Student: The target is a glycosyltransferase family 1 protein from a Verrucomicrobiota bacterium.

Target sequence: MPTVVLSAFNVANFPEGGGHFWVYLQYVLGLRQLGCDVYWLEGFRTTGRVEEEEAALATFRERTEAYGLGGKLAVYLTHGHLAHGNGTPRRATW

Starting minibinder: SRKIILFIVFGEVSEEIDDTLEVFKEIIKIALENGVDEVGIIAPKSLKKDLKKLDDYGVKKYFVDN

Here is the predicted structure of the unmutated complex.
């Protein structure tokens, strides 16, 4: 039974949005139906607005937990202002 | 089996593609250094040229006609 880390990006930045979340979720559900253990690795774009971003991540965590992803979510931060690829991924709490 | 796969799904890229690819290069590097067995990418055919920048990492790429 494979473990699959699904690499998603910029979903948690729009926690009330639907399109990209549901696309990635269909992969999660389909891979689970195939017998895989699935983890969600989320790239979160930060612009330094800490309170709004923390709220977005909290909503995203709740939303993913509703679909059995509790304990299977990892988030890393990227900066939009580091557009030339010099941003260092930094592990965030899950 | 205990096979661990990093699976990357590219859709429409709403940001600068070069910066996005630099982030994924780092993620792929970290994953391979930490025992991930395989890296797979699914992406639109329109990104085929851009994704050649990941060839050095030995990833398996699958392109779709979206």
């Amino acid at each position: 039974m494979p473990t699959v880390v699904l690499s998603a990006f910029n979903v948690a930045n729009f926690p009330e949005g639907g399109g990209h979340f549901w696309v990635y979720l269909q992969y999660v559900l389909g891979l689970r139906q195939l017998g895989c253990d699935v983890y969600w690795l989320e790239g979160f774009r930060t612009t330094g607005r800490v309170e709004e971003e923390e709220a977005a991540l909290a909503t995203f965590r709740e939303r993913t937990e509703a679909y059995g992803l509790g304990g299977k979510l990892a988030v890393y931060l990227t900066h939009g202002h580091l557009a030339h690829g010099n941003g260092t991924p930094r592990r965030a709490t899950w | 089996s205990r096979k661990i796969i990093l699976f990357i799904v590219f859709g429409e890229v709403s940001e600068e593609i070069d910066d996005t690819l630099e982030v994924f290069k780092e993620i792929i590097k970290i994953a391979l250094e930490n025992g991930v067995d395989e890296v797979g990418i699914i992406a639109p055919k329109s990104l085929k040229k851009d994704l050649k920048k990941l060839d050095d990492y030995g990833v398996k790429k699958y392109f779709v006609d979206n």

Tutor: Every structure and binding effect discussed here is a computational prediction, not a measurement.

Student: Rate the binder change F24→K: is it predicted to help, hurt, or be neutral?

Tutor: It is predicted to hurt badly. F24, in the binder's first helix, only grazes target S7, F9 and Y76, yet with lysine there the binder has no reliable placement. A charge may be poorly tolerated in this largely aromatic spot, or the ring may support the binder's fold. The start remains our working design.

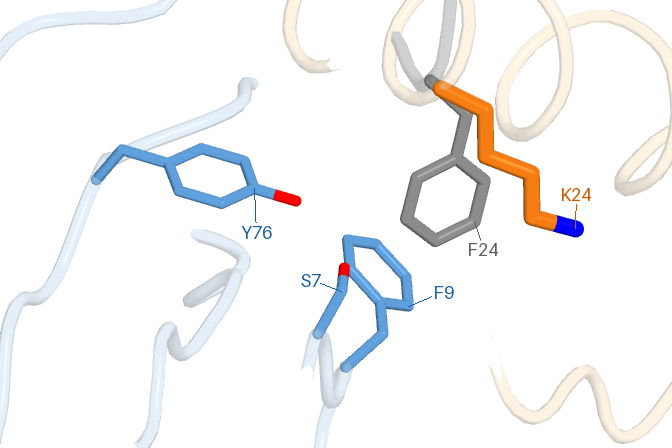
F24→K laid onto the earlier pose near target S7, F9 and Y76, with the old side chain gray, the new one orange and target residues blue. In every panel, a dashed line is a polar contact in that particular model; the description keeps to bonds found in a majority of the models.

Student: I only have budget for variants that improve binding. Does S14→I with E16→K qualify?

Tutor: It doesn't; predicted binding is flat. Binder loop position 14 makes no lasting contact either way. The new K16 reaches target H84, but binder V23 loses its packing against target Y76 and T78. Gain and loss may cancel, and neither change is kept.

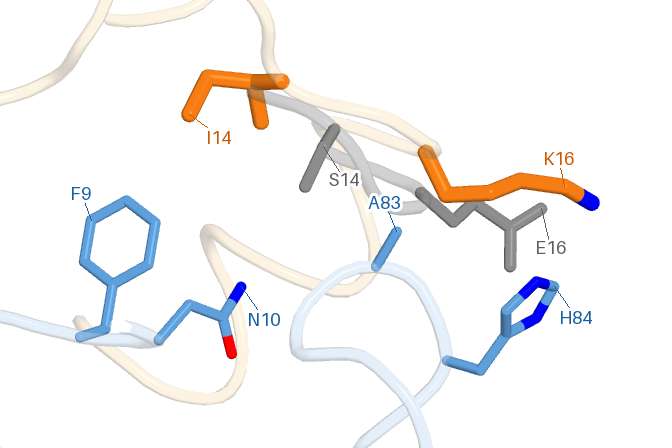
E16→K and S14→I, with target F9, N10, A83 and H84.

Student: In the model, does S14→N with D19→V tighten or loosen the complex?

Tutor: Neither; modelled binding is about the same. Position 14 still has no stable partner, while helix position 19 trades target H84 for L82. Valine suits a leucine neighbour, but swapping partners brings no evident advantage, so the working design stands.

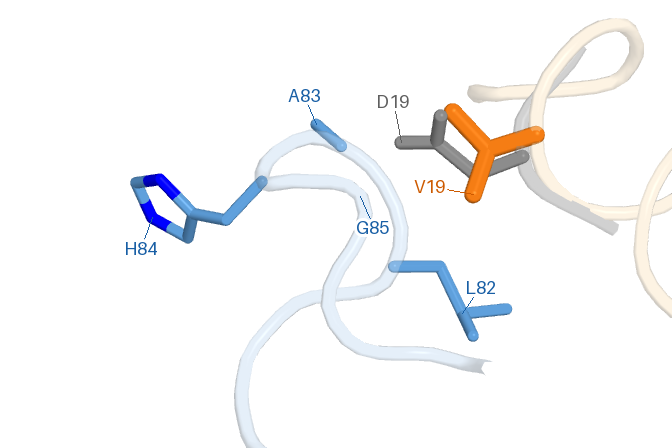
D19→V beside target L82, A83, H84 and G85.

Student: Say whether K3→P, D19→P, F24→L and I27→T together hurt or help binding.

Tutor: They hurt, by prediction, and are dropped. In the binder's helix, L24 rests on target F9, T27 hydrogen-bonds to target Y76 instead of packing against it, and P19 leaves target H84 to skim A83. Binder P3 touches target T3 but loses the backbone hydrogen bond. The pose shifts, and backbone bonds to target T3 and V5 pass from binder I5 to I4 and L6. Proline lacks an amide hydrogen, so it may disturb both strand pairing and helix, though no change is isolated.

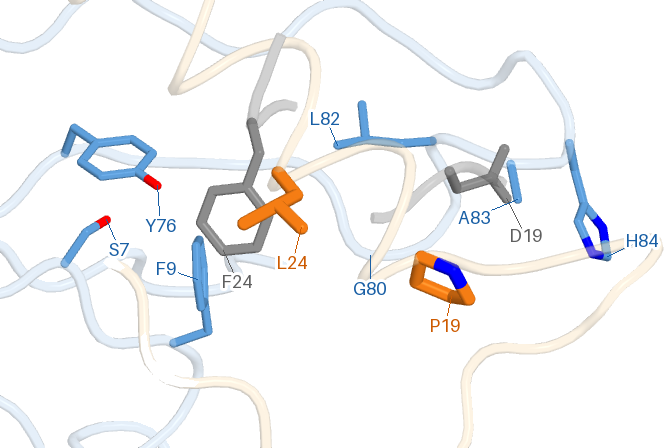
D19→P and F24→L, with target residues including F9, Y76, A83 and H84.

Student: Is R2→N with T20→N an improvement over the working design?

Tutor: Yes, a predicted improvement, and both changes carry forward. Neither old residue has a steady target contact. Now N2, in the binder's opening loop, brushes target M1, and N20, in the helix, lies against target F9. An amide against an aromatic ring could add useful packing, but the credit belongs to the pair.

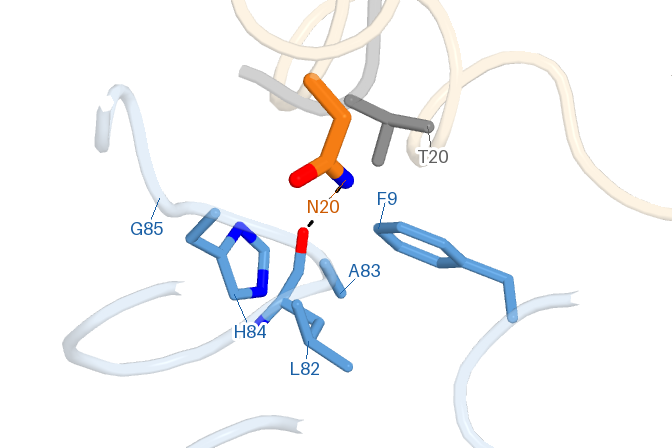
T20→N with target F9 and the stretch from L82 to G85.

Student: Report the expected binding outcome of I5→L with G11→I.

Tutor: Likely improved, and this becomes the working design. L5, in the binder's first strand, keeps the backbone bonds to target T3 and V5 and adds packing against V4. In the following loop, I11 reaches target helix residues H20, V23 and Y24, where glycine has no hold. Covering that partly nonpolar patch plausibly helps, though the pose also shifts. Binder V9 gains a backbone bond to target S7, binder F7 moves from target L6 and Y27 to V4 and L31, and binder N20 leaves target F9.

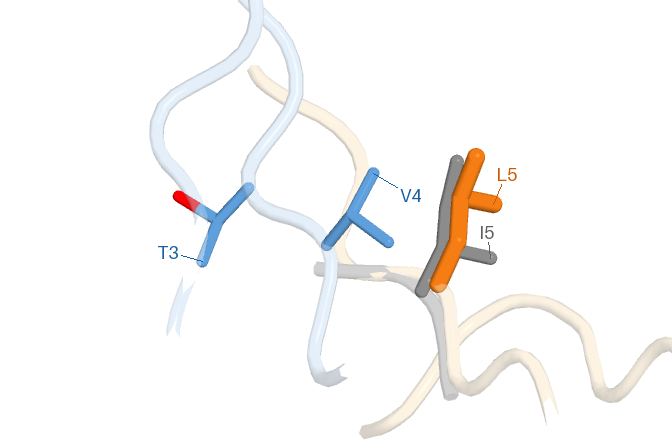
I5→L next to target T3 and V4.

Student: How would you rate L6→K with I8→V: helpful, harmful, or neutral?

Tutor: Very harmful in the prediction, so we keep neither. These binder strand residues lie against target V5 and S7 respectively, and the variant finds no convincing docked arrangement. Lysine puts a charge beside a nonpolar partner and valine shortens a packing side chain; either could unsettle the paired strands.

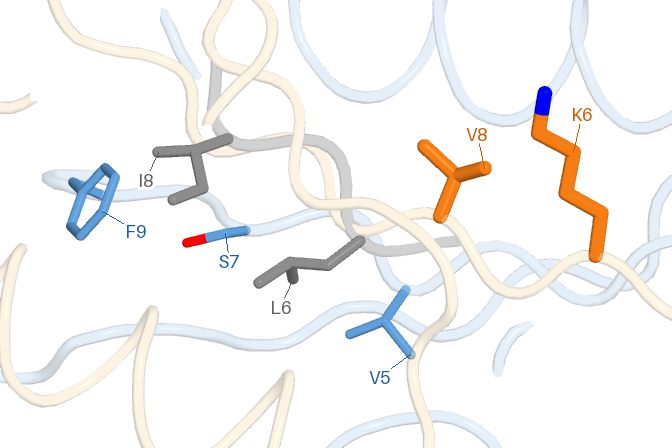
I8→V and L6→K laid onto the earlier pose, with target V5, S7 and F9.

Student: Does E16→D earn a place in my budget for better binders?

Tutor: It doesn't; expected binding is flat. In the current working design, binder E16 hydrogen-bonds to target N10 and forms a salt bridge with R45. The shorter aspartate loses both and just grazes target G80. Those polar links apparently add little, perhaps because water competes for them. E16 stays.

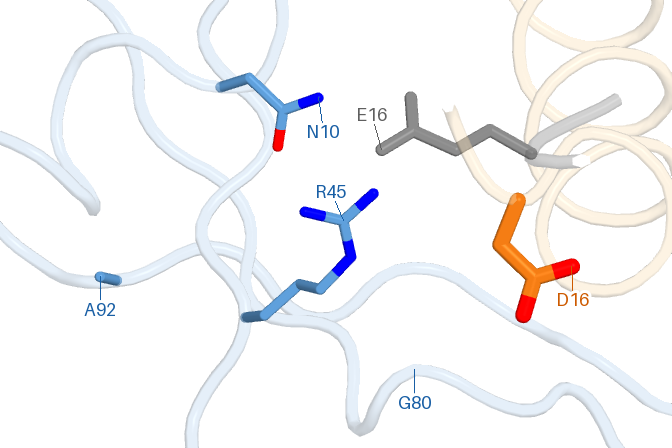
E16→D with target N10, R45, G80 and A92.

Student: Do E16→R, D19→I, I27→L and I42→P tighten or loosen the modelled complex?

Tutor: They loosen it greatly in the model, and are discarded. R16 loses the links to target N10 and R45, I19 loses faint contact with target G80 through L82, and binder V23 comes off target T78. L27 still meets target Y76, and P42 still meets target Y27. Proline may damage the binder's second strand, but this step cannot assign blame.

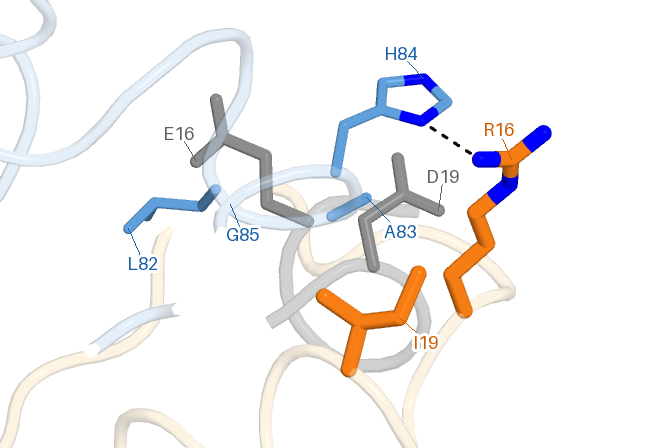
E16→R and D19→I near target L82 to G85, with the old binder laid onto the new pose.

Student: Say whether L5→A hurts or helps.

Tutor: Neither, as predicted, so L5 stays. Alanine keeps the backbone bonds to target T3 and V5 but gives up packing against V4, and binder F7 loses target L31. This suggests position 5 works mainly through its backbone, and hints that I11 matters more in the earlier paired gain.

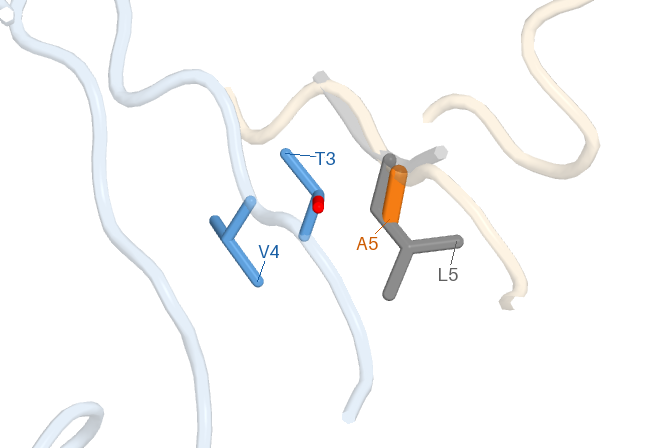
L5→A beside target T3 and V4.

Student: Is E16→D with F24→Y an improvement on the working design?

Tutor: No, it's a predicted step backward, and we set it aside. D16 loses target N10 and R45. Binder F24 now packs against target F9, whereas tyrosine only skims S7 and F9. Binder V23 also loses target T78, and binder F7 swings from target V4 and L31 back to L6 and Y27. Since E16→D alone is neutral, tyrosine is the likelier cause. Its hydroxyl, like lysine's charge, may not suit a nonpolar site.

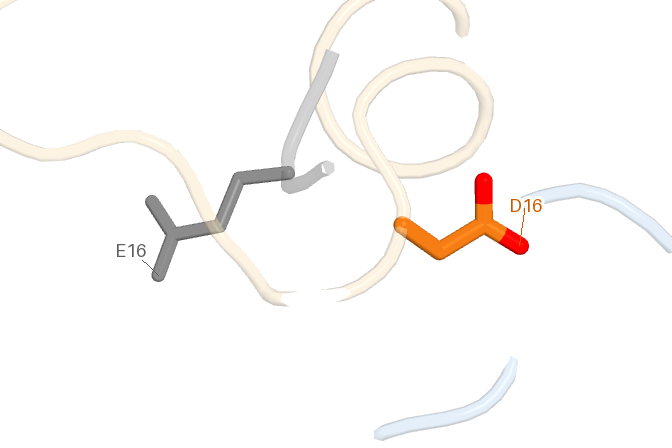
E16→D with the old binder laid onto the new pose and no target residue near enough to draw.

Student: What binding outcome is expected for L6→G with D18→S?

Tutor: Likely severely impaired, so neither is adopted. No dependable pose emerges. Binder D18, in the helix, has no steady contact to lose, while L6 sits against target V5. Glycine removes that side chain and makes the strand more flexible. Both variants that replace L6 fare very badly, which points to it, although each carries a second change.

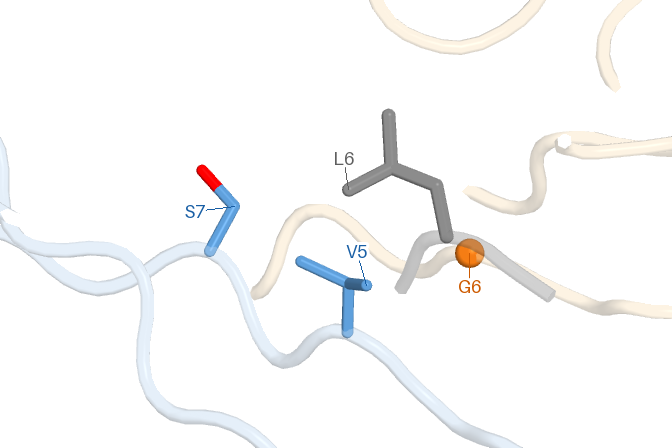
L6→G laid onto the earlier pose, beside target V5 and S7.

Student: Rate F10→L: helps, hurts, or neutral?

Tutor: It helps predicted binding and joins the working design. F10, in the binder's first strand, has no stable partner, but leucine settles against target F9. Binder D19 also gains target A83, while binder F7 loses target L31. This lone change earns the credit, probably because the smaller, branched side chain fits against the target's ring more easily.

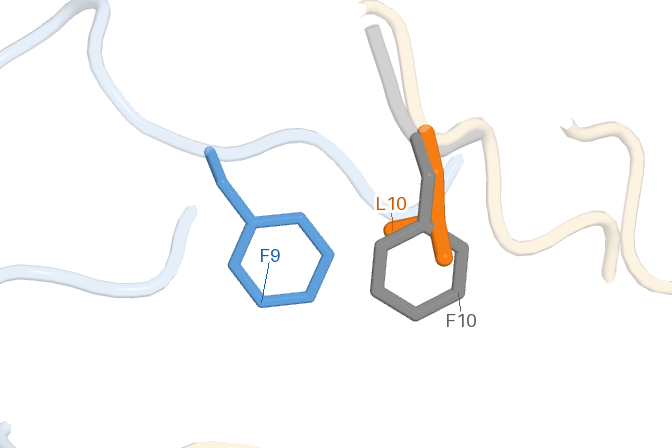
F10→L beside target F9.

Student: On the same budget, does the set F7→L, E12→D, S14→I and E26→D qualify?

Tutor: It qualifies; predicted binding goes up, and all four carry forward. L7 keeps the backbone bonds to target V5 and S7 and adds nonpolar contact with V4. In the loop, D12 turns a glancing contact with target H20 into a hydrogen bond, while I14 remains unengaged. In the helix, D26 gives up target T88 and P89 and merely brushes R90. The pose shifts, and binder D19 leaves target A83. Positions 7 and 12 offer plausible explanations, but neither is tested alone.

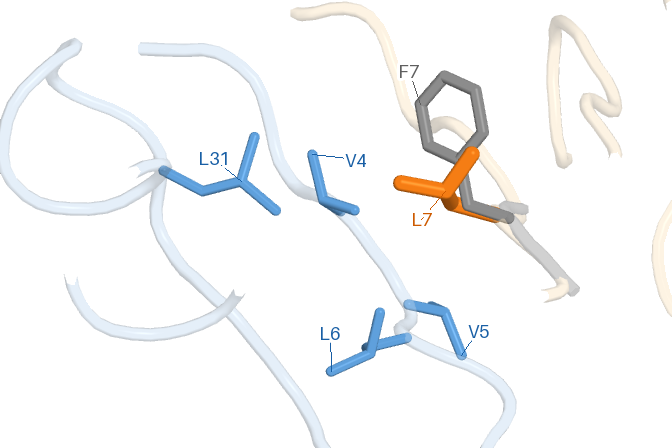
F7→L with target V4, V5, L6 and L31.

Student: Is the modelled complex tighter or looser with K3→H, I4→L, I11→W and V23→Q?

Tutor: Much looser in the model, so the working design stands. Binder H3 and L4 preserve their contacts with target T3. W11 touches target G19, H20 and V23 and hydrogen-bonds to H20, but loses Y24. Binder Q23 keeps target T78 and loses Y76. Although binder L7 gains target L6, the bonds from binder V9 to target S7 and binder D12 to target H20 disappear. Tryptophan may crowd the loop, and glutamine may be too polar for its site.

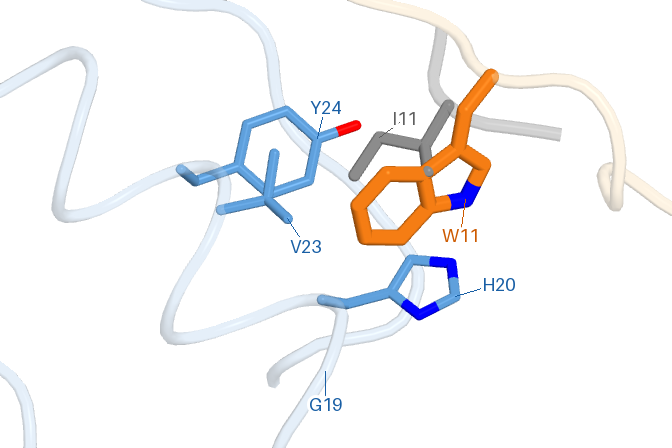
I11→W with target G19, H20, V23 and Y24.

Student: Does I11→K with I30→D hurt or help binding?

Tutor: It is predicted to hurt, and isn't kept. Binder helix position 30, previously unengaged, gains a salt bridge to target R91, plus a hydrogen bond and packing with W94. But K11 abandons target H20, V23 and Y24. The pose shifts and the strand pairing slips: binder K3 and L5 lose their backbone bonds to target T3, while binder N2 and I4 pair with the target strand. The new polar contacts apparently cannot make up for these losses.

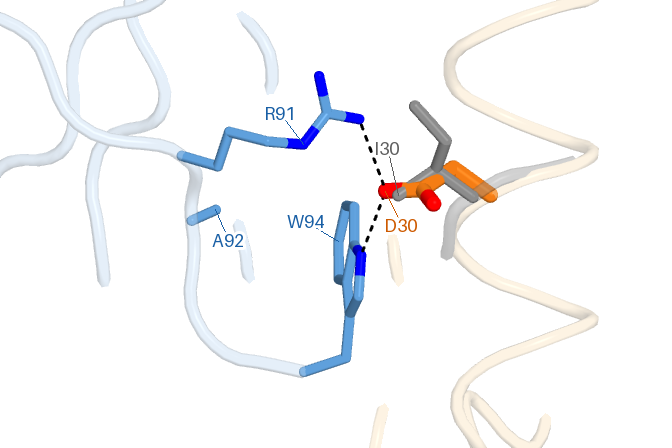
I30→D with target R91, A92 and W94.

Student: Which design comes out best overall?

Tutor: The one carrying R2→N, I5→L, F7→L, F10→L, G11→I, E12→D, S14→I, T20→N and E26→D. It is predicted to bind far better than the start, with a confidently modelled interface.

Final sequence: SNKILLLIVLIDVIEEIDDNLEVFKDIIKIALENGVDEVGIIAPKSLKKDLKKLDDYGVKKYFVDN

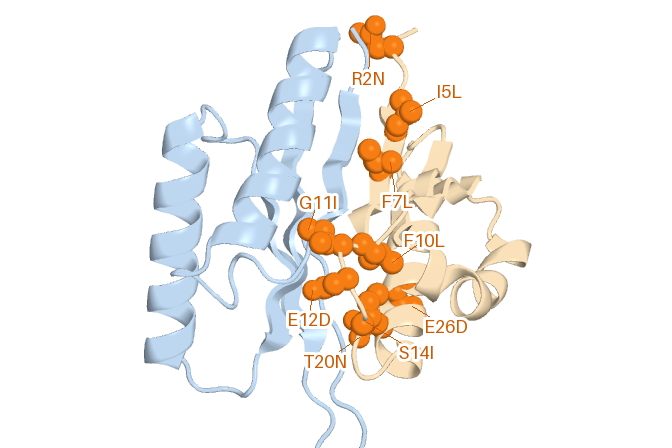
The final complex, with the target pale blue, the binder pale orange and side chains that differ from the start as orange spheres.

Student: So what does this target want from a binder?

Tutor: The predictions favor a strand that pairs with the target's own, with binder positions 3, 5, 7 and 9 bonding to the backbone of target T3, V5 and S7. Position 5 tolerates alanine, but the side chains that follow are medium-sized and nonpolar: L6 against target V5, L7 against V4, I8 against S7, V9 against Y24 and Y27, and L10 against F9.

Beyond the strand, they favor isoleucine at binder position 11 against the target helix, with D12 bonding to target H20. The binder's helix offers nonpolar V23 and I27 to target Y76 and F24 to target F9, while I42 in the second strand meets target Y27.

They disfavor variants with charge or glycine at 6, added polarity at 24, lysine or tryptophan at 11, or prolines in or beside the strands, though most of that evidence comes from combined changes. Salt bridges at the margins seem to count for less than aligned strands and well-fitted nonpolar packing.